Scientist: The target is the bacterial hydrogenase expression/formation protein HypC: MCMAVPSRITAIDNGIATVEAFGALRTTSLMLLDGEVAVGDYVLLGPGGSFAAEKVDPETAAEALAYLTEVLATGQA

The starting nanobody, numbered sequentially along its chain, is: QLQLVESGGGLVQAGGSMRLSCAASRNVESYAVGWHRQAPGKQRELVAKIYDGYTGYADSVKGRFTISRDNTKNTVYLQMNSLKVEDTAVYYCAAMPEGDPQVYWGQGTQVTVSS

This is the structural model for those sequences.
Amino acid sequence: MCMAVPSRITAIDNGIATVEAFGALRTTSLMLLDGEVAVGDYVLLGPGGSFAAEKVDPETAAEALAYLTEVLATGQA
Amino acid sequence: QLQLVESGGGLVQAGGSMRLSCAASRNVESYAVGWHRQAPGKQRELVAKIYDGYTGYADSVKGRFTISRDNTKNTVYLQMNSLKVEDTAVYYCAAMPEGDPQVYWGQGTQVTVSS
Repeated sequence: MCMAVPSRITAIDNGIATVEAFGALRTTSLMLLDGEVAVGDYVLLGPGGSFAAEKVDPETAAEALAYLTEVLATGQA
Repeated sequence: QLQLVESGGGLVQAGGSMRLSCAASRNVESYAVGWHRQAPGKQRELVAKIYDGYTGYADSVKGRFTISRDNTKNTVYLQMNSLKVEDTAVYYCAAMPEGDPQVYWGQGTQVTVSS
């Protein structure tokens, strides 16, 4: 199972967002999100990363990122 | 290139039902597919989405609309029940391949809900 990595929106241009996770940037479509998002919001990407699937509240994003950081540091979760 | 053709629109009375179809020129099983709509003078908005077995809906249509797909026919459907006048719009299907934020759009189909 691929881990869902919360990604932070750093820029938005015409329905396409630049998002950041663990220092890596990628672009993703916002066309399948319900509702508005802004720079600084967190999203979960769908399979392959081409679109944002869900908006994630900051607390949930922080918990997921902390867990993933621990997994990467120890090689285990 | 992927081509999408919407059909099934038309005139319906409020409270009625209608099913839209989005026929794809090839298999879209691995694509994320969405239905959007645009009412006169409004911005296009997401109505429903389907990807990897998951579905999602705009709050304004939850409980009334259902998205589904039939991969043997390369077709995605939007079943619309309990239609309201405010559902009047051109409905577009869109498909996005996995791994690349490229979006393919259909030409749209008009849905008109009369009171």

All structures and binding effects here come from computation rather than measurement.

The first variant swaps binder Ala32 to Val in CDR1 and Lys49 to Val in CDR2. Ala32 rests against target Phe51, while Lys49 lies along target Leu32 and hydrogen-bonds to the backbone of Leu32 and Ala53. Is the predicted effect enhancing, neutral or detrimental?

Colleague: Detrimental, and no reliable bound pose emerges. Valine cannot make lysine's side-chain hydrogen bonds, a plausible cost, but either swap could be responsible.

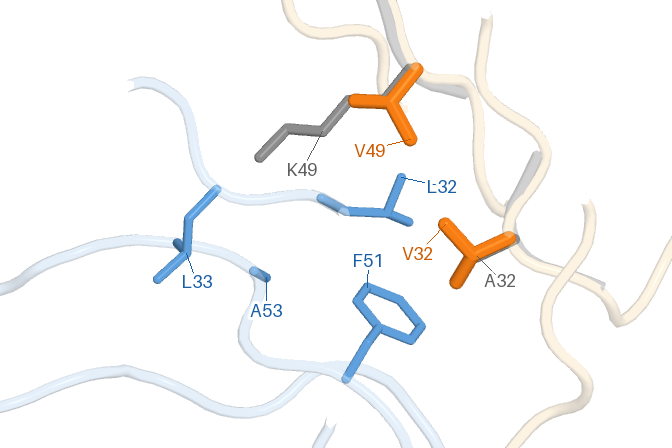
Binder Ala32 to Val and Lys49 to Val are laid onto the parent's pose, with old side chains gray, new ones orange, and target Leu32, Leu33, Phe51 and Ala53 blue. Only one of the repeated predictions is pictured each time, with dashes for its possible hydrogen bonds; the text follows the consensus of the predictions, so the two can differ.

Scientist: Should I prioritize binder Ala32 to Ile alone, at that contact with target Phe51?

Colleague: No, predicted binding falls. The binder cannot be placed with confidence, perhaps because a branched side chain crowds a space that suits alanine's methyl group.

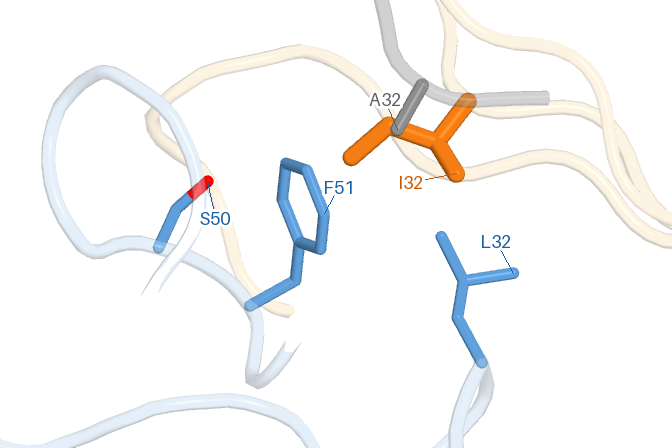
Binder Ala32 to Ile is shown with target Leu32, Ser50 and Phe51.

Scientist: In CDR3, binder Gly99 only grazes target Pro47, Gly48 and Ser50. How would you summarise Gly99 to Leu?

Colleague: Essentially unaltered predicted binding. Leucine settles against target Gly48, and the backbone of binder Glu98 gains hydrogen bonding to target Ser50. These additions bring no clear benefit, so the parent stays.

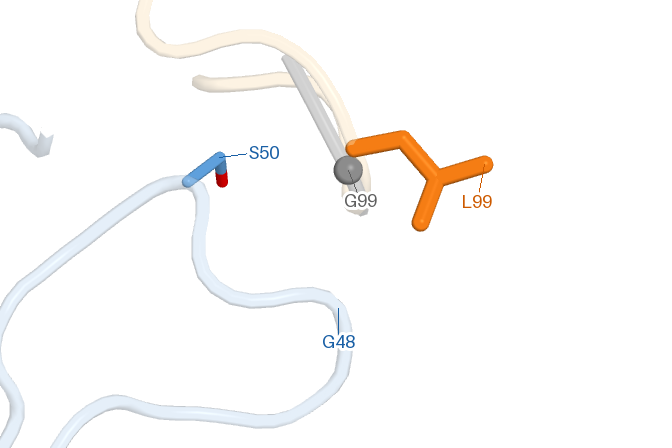
Binder Gly99 to Leu is shown with target Gly48 and Ser50.

Scientist: How does Gly99 to Trp look, at the same lightly engaged binder position?

Colleague: Unremarkable, with computed binding about the same. Tryptophan also meets target Gly48, the Glu98 bonds appear again, and binder Met96 reaches target Ser29. The position seems to have room for bulk without rewarding it.

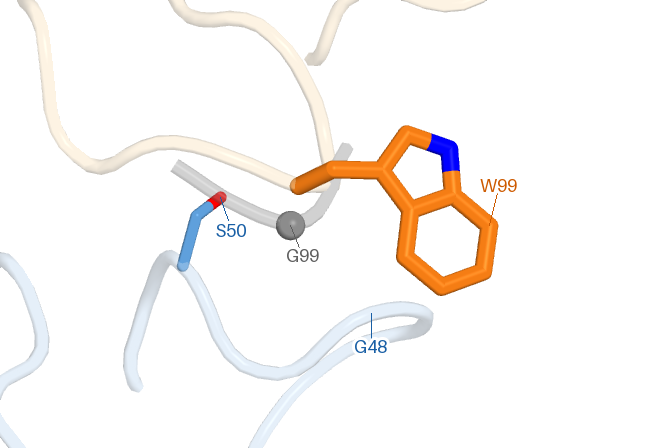
Binder Gly99 to Trp appears beside target Gly48 and Ser50.

Scientist: Binder Tyr51, in CDR2, sits against target Pro47, Phe51 and Ala53. Is Tyr51 to Val predicted to strengthen or weaken binding?

Colleague: It is predicted to weaken it, leaving no dependable pose. A short valine probably cannot cover that nonpolar patch as a broad aromatic ring does.

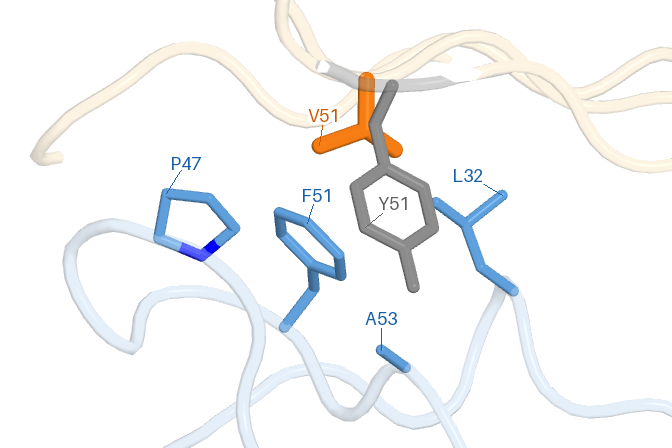
Binder Tyr51 to Val is shown with target Leu32, Pro47, Phe51 and Ala53.

Scientist: Binder Gly34, in CDR1, just brushes target Leu32. How would you classify Gly34 to Ile?

Colleague: Detrimental to predicted affinity, with the binding geometry uncertain. Glycine's lack of a side chain may be what leaves space for target Leu32.

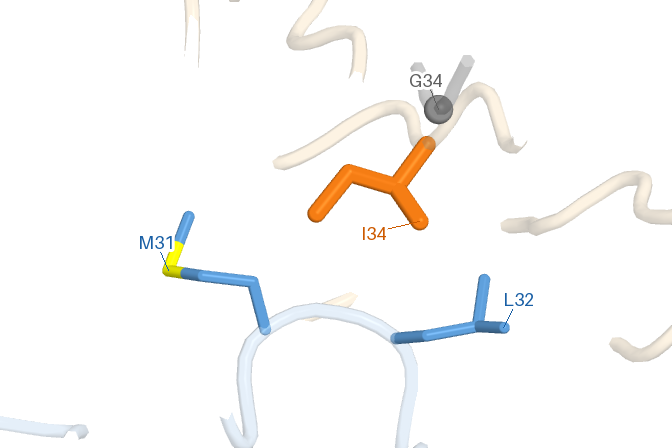
Binder Gly34 to Ile appears with target Met31 and Leu32.

Scientist: Binder Tyr57, in CDR2, makes only glancing contact with target Asp34. Should I prioritize Tyr57 to His?

Colleague: There is no particular reason to, as expected binding hardly changes. Histidine makes no lasting target contact, which suggests the tyrosine contributes little.

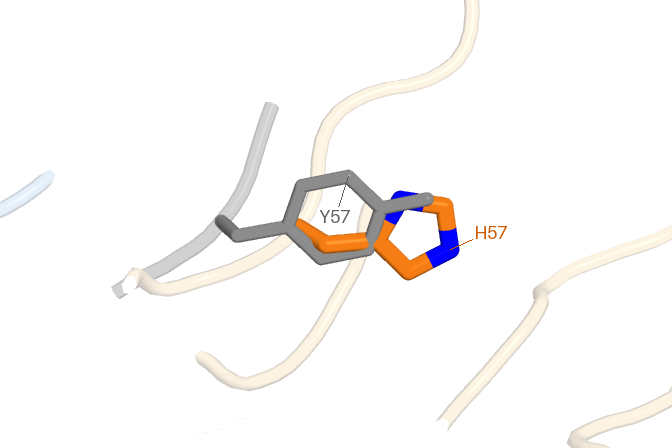
Binder Tyr57 to His is shown with no target residue close enough to draw.

Scientist: Binder Met96, in CDR3, lies against target Met31 and Leu32. What is the consequence of Met96 to Val?

Colleague: Enhanced predicted binding, and this variant becomes the parent. Val96 contacts target Ser50, and binder Val103 now meets target Met31. The compact, less flexible side chain may let the loop seat more closely.

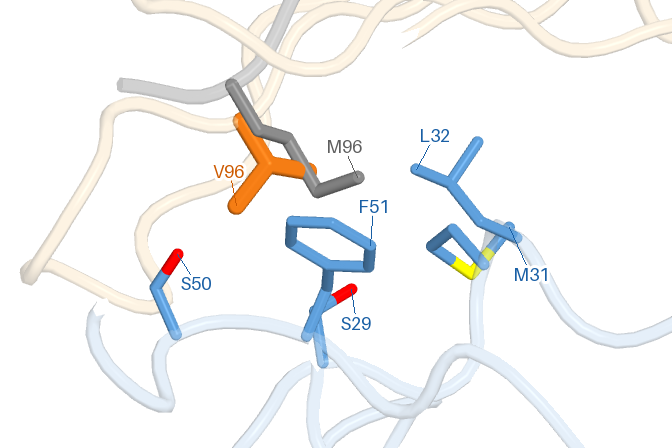
Binder Met96 to Val is shown with target Ser29, Met31, Leu32, Ser50 and Phe51.

Scientist: In this parent, CDR3's Glu98 only skims target Pro47, Gly48 and Ser50. How does Glu98 to Asn look?

Colleague: Unremarkable, with modelled binding about level. Asparagine skims the same residues, and binder Pro101 picks up target Ser29. The negative charge appears dispensable, but the swap is not kept.

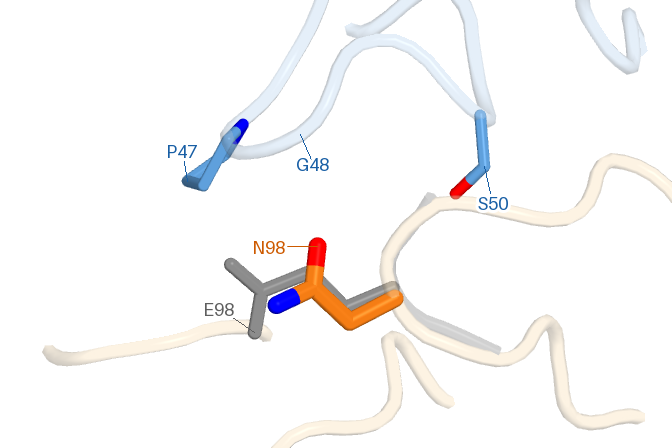
Binder Glu98 to Asn appears with target Pro47, Gly48 and Ser50.

Scientist: Would binder Tyr51 to Leu, replacing the ring against target Pro47, Phe51 and Ala53, strengthen or weaken predicted binding?

Colleague: It is predicted to weaken it greatly, and no convincing pose remains. Leucine is larger than valine and still hydrophobic, so greasiness alone seems insufficient here.

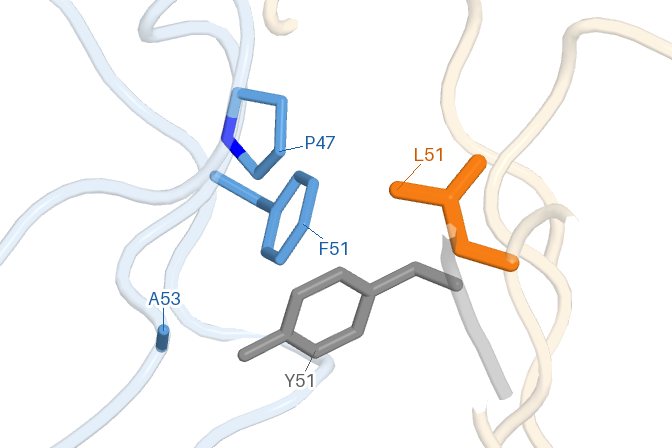
Binder Tyr51 to Leu is shown with target Pro47, Phe51 and Ala53.

Scientist: How would you classify binder Tyr51 to Met, facing that same target patch?

Colleague: Strongly detrimental in the prediction, again without a reliable pose. Even a long, flexible chain fails to substitute. Together with valine and leucine, this points to a need for the ring's flat shape, although a role for tyrosine's hydroxyl is not excluded.

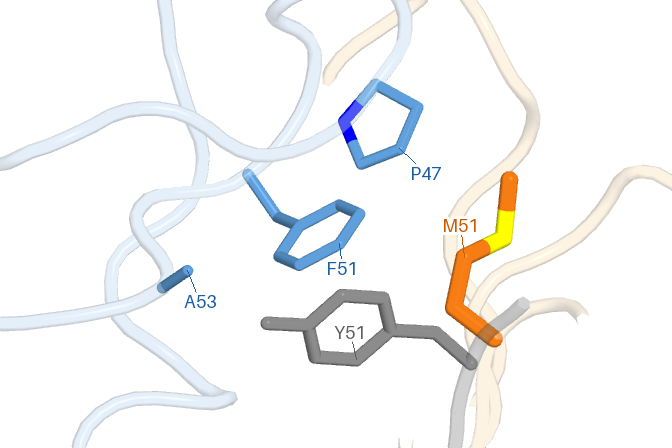
Binder Tyr51 to Met appears with target Pro47, Phe51 and Ala53.

Scientist: In the binder's CDR3, Asp100 grazes target Ser50 and Val103 rests on target Met31. Should I prioritize Asp100 to Arg together with Val103 to Leu?

Colleague: No, predicted binding falls sharply. With no trustworthy pose to inspect, the cause could be the charge reversal, the extra bulk beside target Met31, or both.

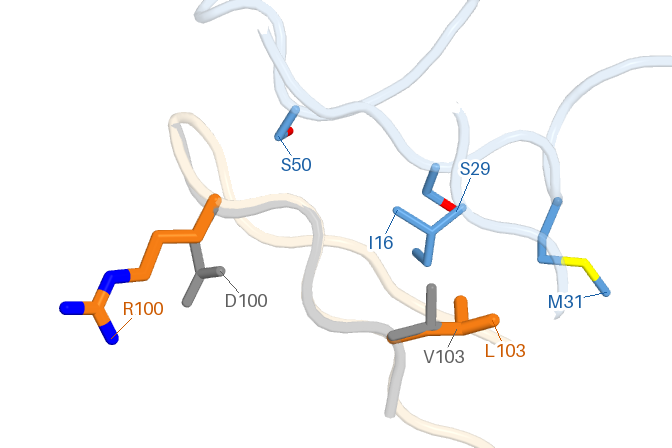
Binder Asp100 to Arg and Val103 to Leu are shown with target Ile16, Ser29, Met31 and Ser50.

Scientist: Binder Val96 contacts target Ser50, while binder Glu98 brushes target Pro47, Gly48 and Ser50. How would you summarise Val96 to Leu plus Glu98 to Asp?

Colleague: Reduced predicted binding. Leu96 meets target Leu32 instead of Ser50, Asp98 keeps the faint contacts, and binder Pro101 loses target Thr27. A longer residue at 96 may displace the loop, which fits valine's advantage over methionine, but the two swaps are not separated.

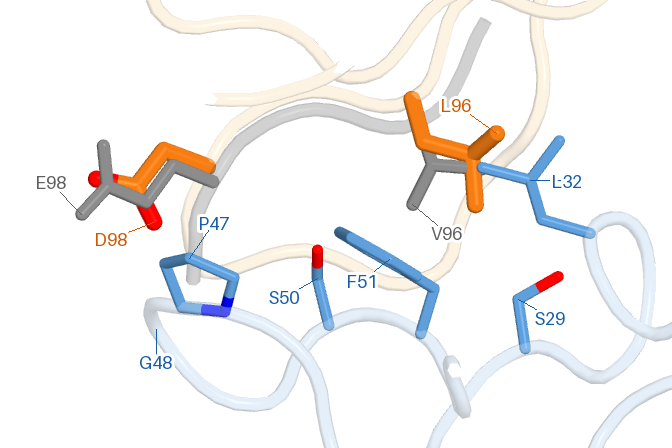
Binder Val96 to Leu and Glu98 to Asp appear with target Ser29, Leu32, Pro47, Gly48, Ser50 and Phe51.

Scientist: How does binder Ala32 to Ser look, where alanine touches target Phe51?

Colleague: Very poor: computed binding deteriorates greatly, and the pose is unresolved. As with isoleucine, space may be limiting, and burying a hydroxyl against a nonpolar ring could add a penalty.

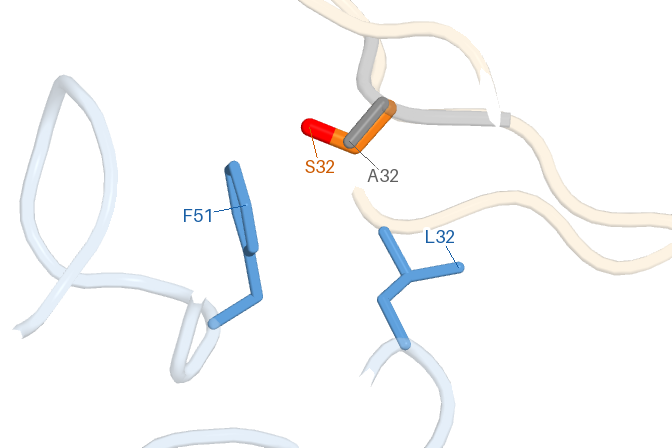
Binder Ala32 to Ser is shown with target Leu32 and Phe51.

Scientist: Is binder Tyr57 to Arg, at the glancing contact with target Asp34, predicted to strengthen or weaken binding?

Colleague: Neither, it stays about the same. Despite the opposite charges, arginine forms no steady contact with that aspartate or any other target residue. Like histidine, it suggests a peripheral position.

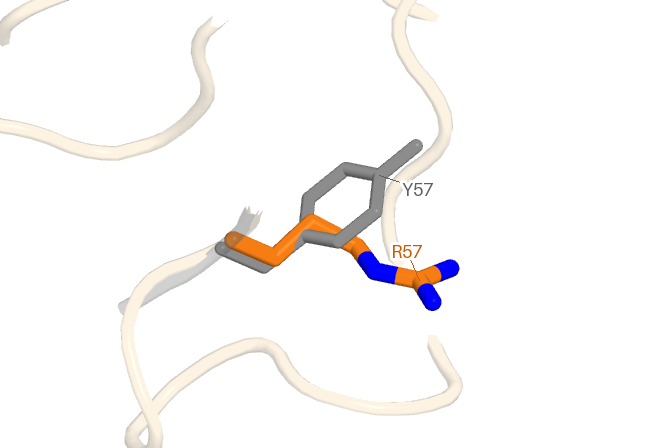
Binder Tyr57 to Arg is shown with no target residue near enough to draw.

Scientist: How would you classify binder Gly34 to Glu, where glycine lightly touches target Leu32?

Colleague: Strongly detrimental to predicted affinity, with no credible pose. Both a hydrophobic and a charged replacement do harm, so lack of room is the likeliest shared cause.

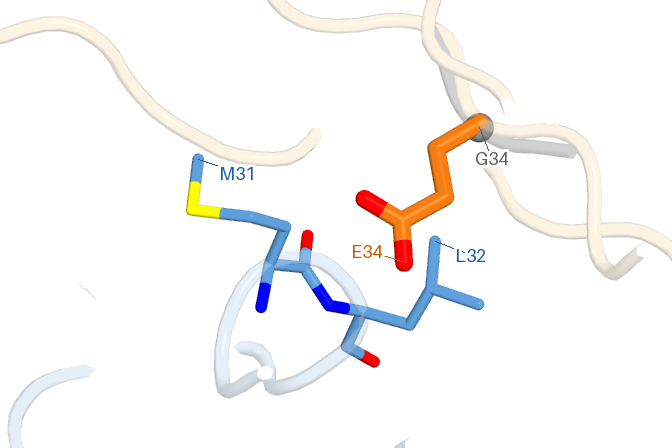
Binder Gly34 to Glu is laid onto the parent's pose beside target Met31 and Leu32.

Scientist: Should I prioritize binder Val103 to Asp, where valine leans on target Met31?

Colleague: Yes, predicted binding rises greatly, and this becomes the parent. Asp103 keeps the Met31 contact and hydrogen-bonds to target Ser29. Binder Ala94 gains target Met31 and binder Val96 gains target Phe51, though binder Leu46 loses target Leu33. A short carboxylate is a good partner for serine, and the bond may anchor CDR3 so that its neighbours pack better.

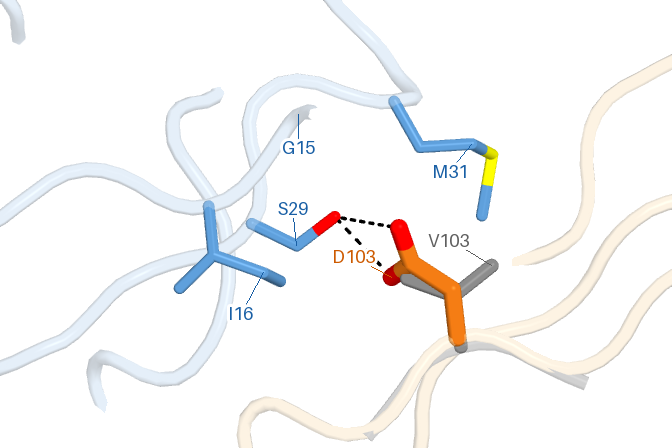
Binder Val103 to Asp appears with target Gly15, Ile16, Ser29 and Met31.

Scientist: Binder Pro97, in CDR3, hydrogen-bonds through its backbone to target Ser50. What is the consequence of Pro97 to Ser?

Colleague: Largely unaltered predicted binding, so proline stays. Serine makes the same backbone bond, which probably explains why the side chain matters little.

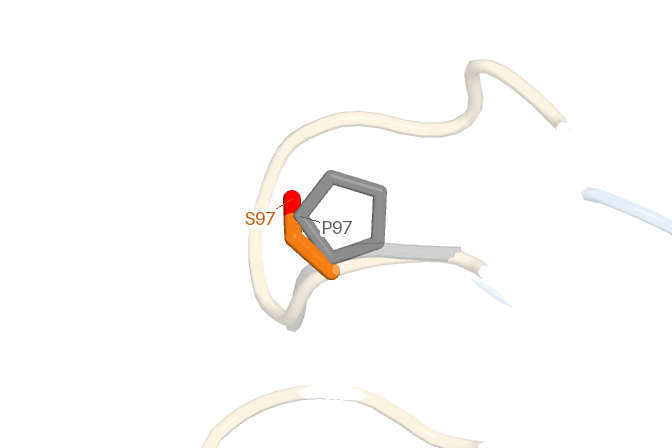
Binder Pro97 to Ser is shown with no target residue drawn.

Scientist: Binder Ala32 now rests against target Leu32 and Phe51, and binder Glu98 against target Pro47. How does Ala32 to Gly with Glu98 to Tyr look?

Colleague: Promising: predicted binding improves, and both swaps are kept. Gly32 only grazes target Met31, Leu32 and Phe51, while Tyr98 lies against target Pro47 and Phe51. Binder Leu46 regains target Leu33, and binder Val96 adds target Leu32. Glycine may free some room while the new ring covers Phe51, but neither swap can be credited alone.

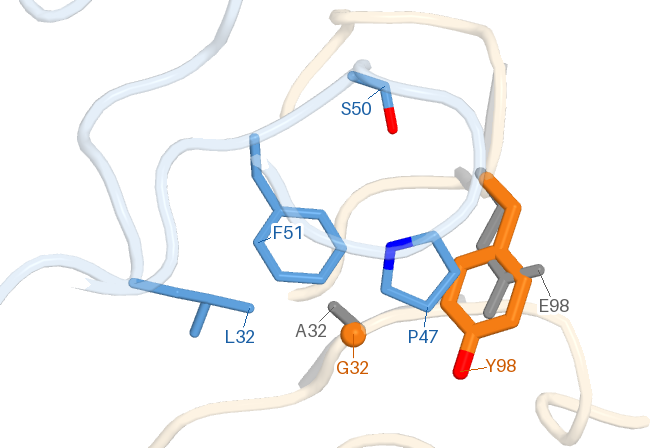
Binder Ala32 to Gly and Glu98 to Tyr are shown with target Leu32, Pro47, Ser50 and Phe51.

Scientist: Which design comes out best overall?

Colleague: The one carrying Ala32 to Gly, Met96 to Val, Glu98 to Tyr and Val103 to Asp. It is predicted to bind far better than the start, with a confidently modelled interface: QLQLVESGGGLVQAGGSMRLSCAASRNVESYGVGWHRQAPGKQRELVAKIYDGYTGYADSVKGRFTISRDNTKNTVYLQMNSLKVEDTAVYYCAAVPYGDPQDYWGQGTQVTVSS

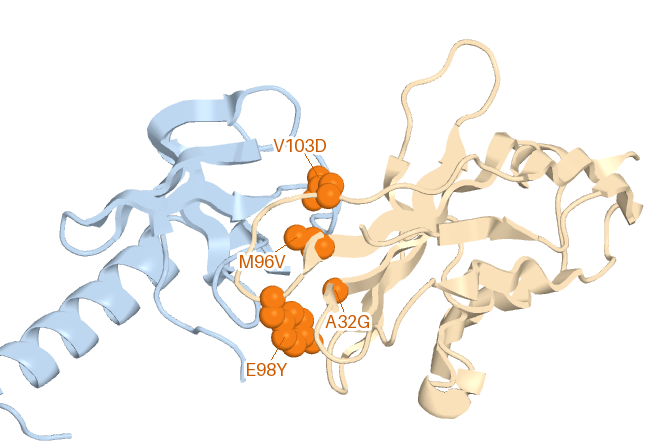
The whole final complex shows the target in pale blue and the binder in pale orange, with side chains that differ from the start as orange spheres.

Scientist: What does this target want from a binder?

Colleague: The predictions favor close packing around two nonpolar patches. Target Met31 and Leu32 are enclosed by binder Ala94 and Val96 and by framework residues His36, Leu46 and Trp105. Target Pro47 and Phe51 are covered by the aromatic rings of binder Tyr51 and Tyr98.

They also favor hydrogen bonds around those patches. Binder His36 reaches the target backbone at Met31, and binder Lys49 reaches it at Leu32 and Ala53. The CDR3 backbone at 97 and 99 bonds to target Ser50, with binder Pro101 packed alongside, and a short acidic side chain at binder 103 pairs with target Ser29.

On the binder, the predictions favor a compact valine at 96, glycine at 34, and alanine or glycine at 32, the latter seen only alongside Tyr98. The swaps at 57, 97 and 99 offer little. Avoid enlarging 32 or 34, or trading the ring of Tyr51 for an aliphatic chain.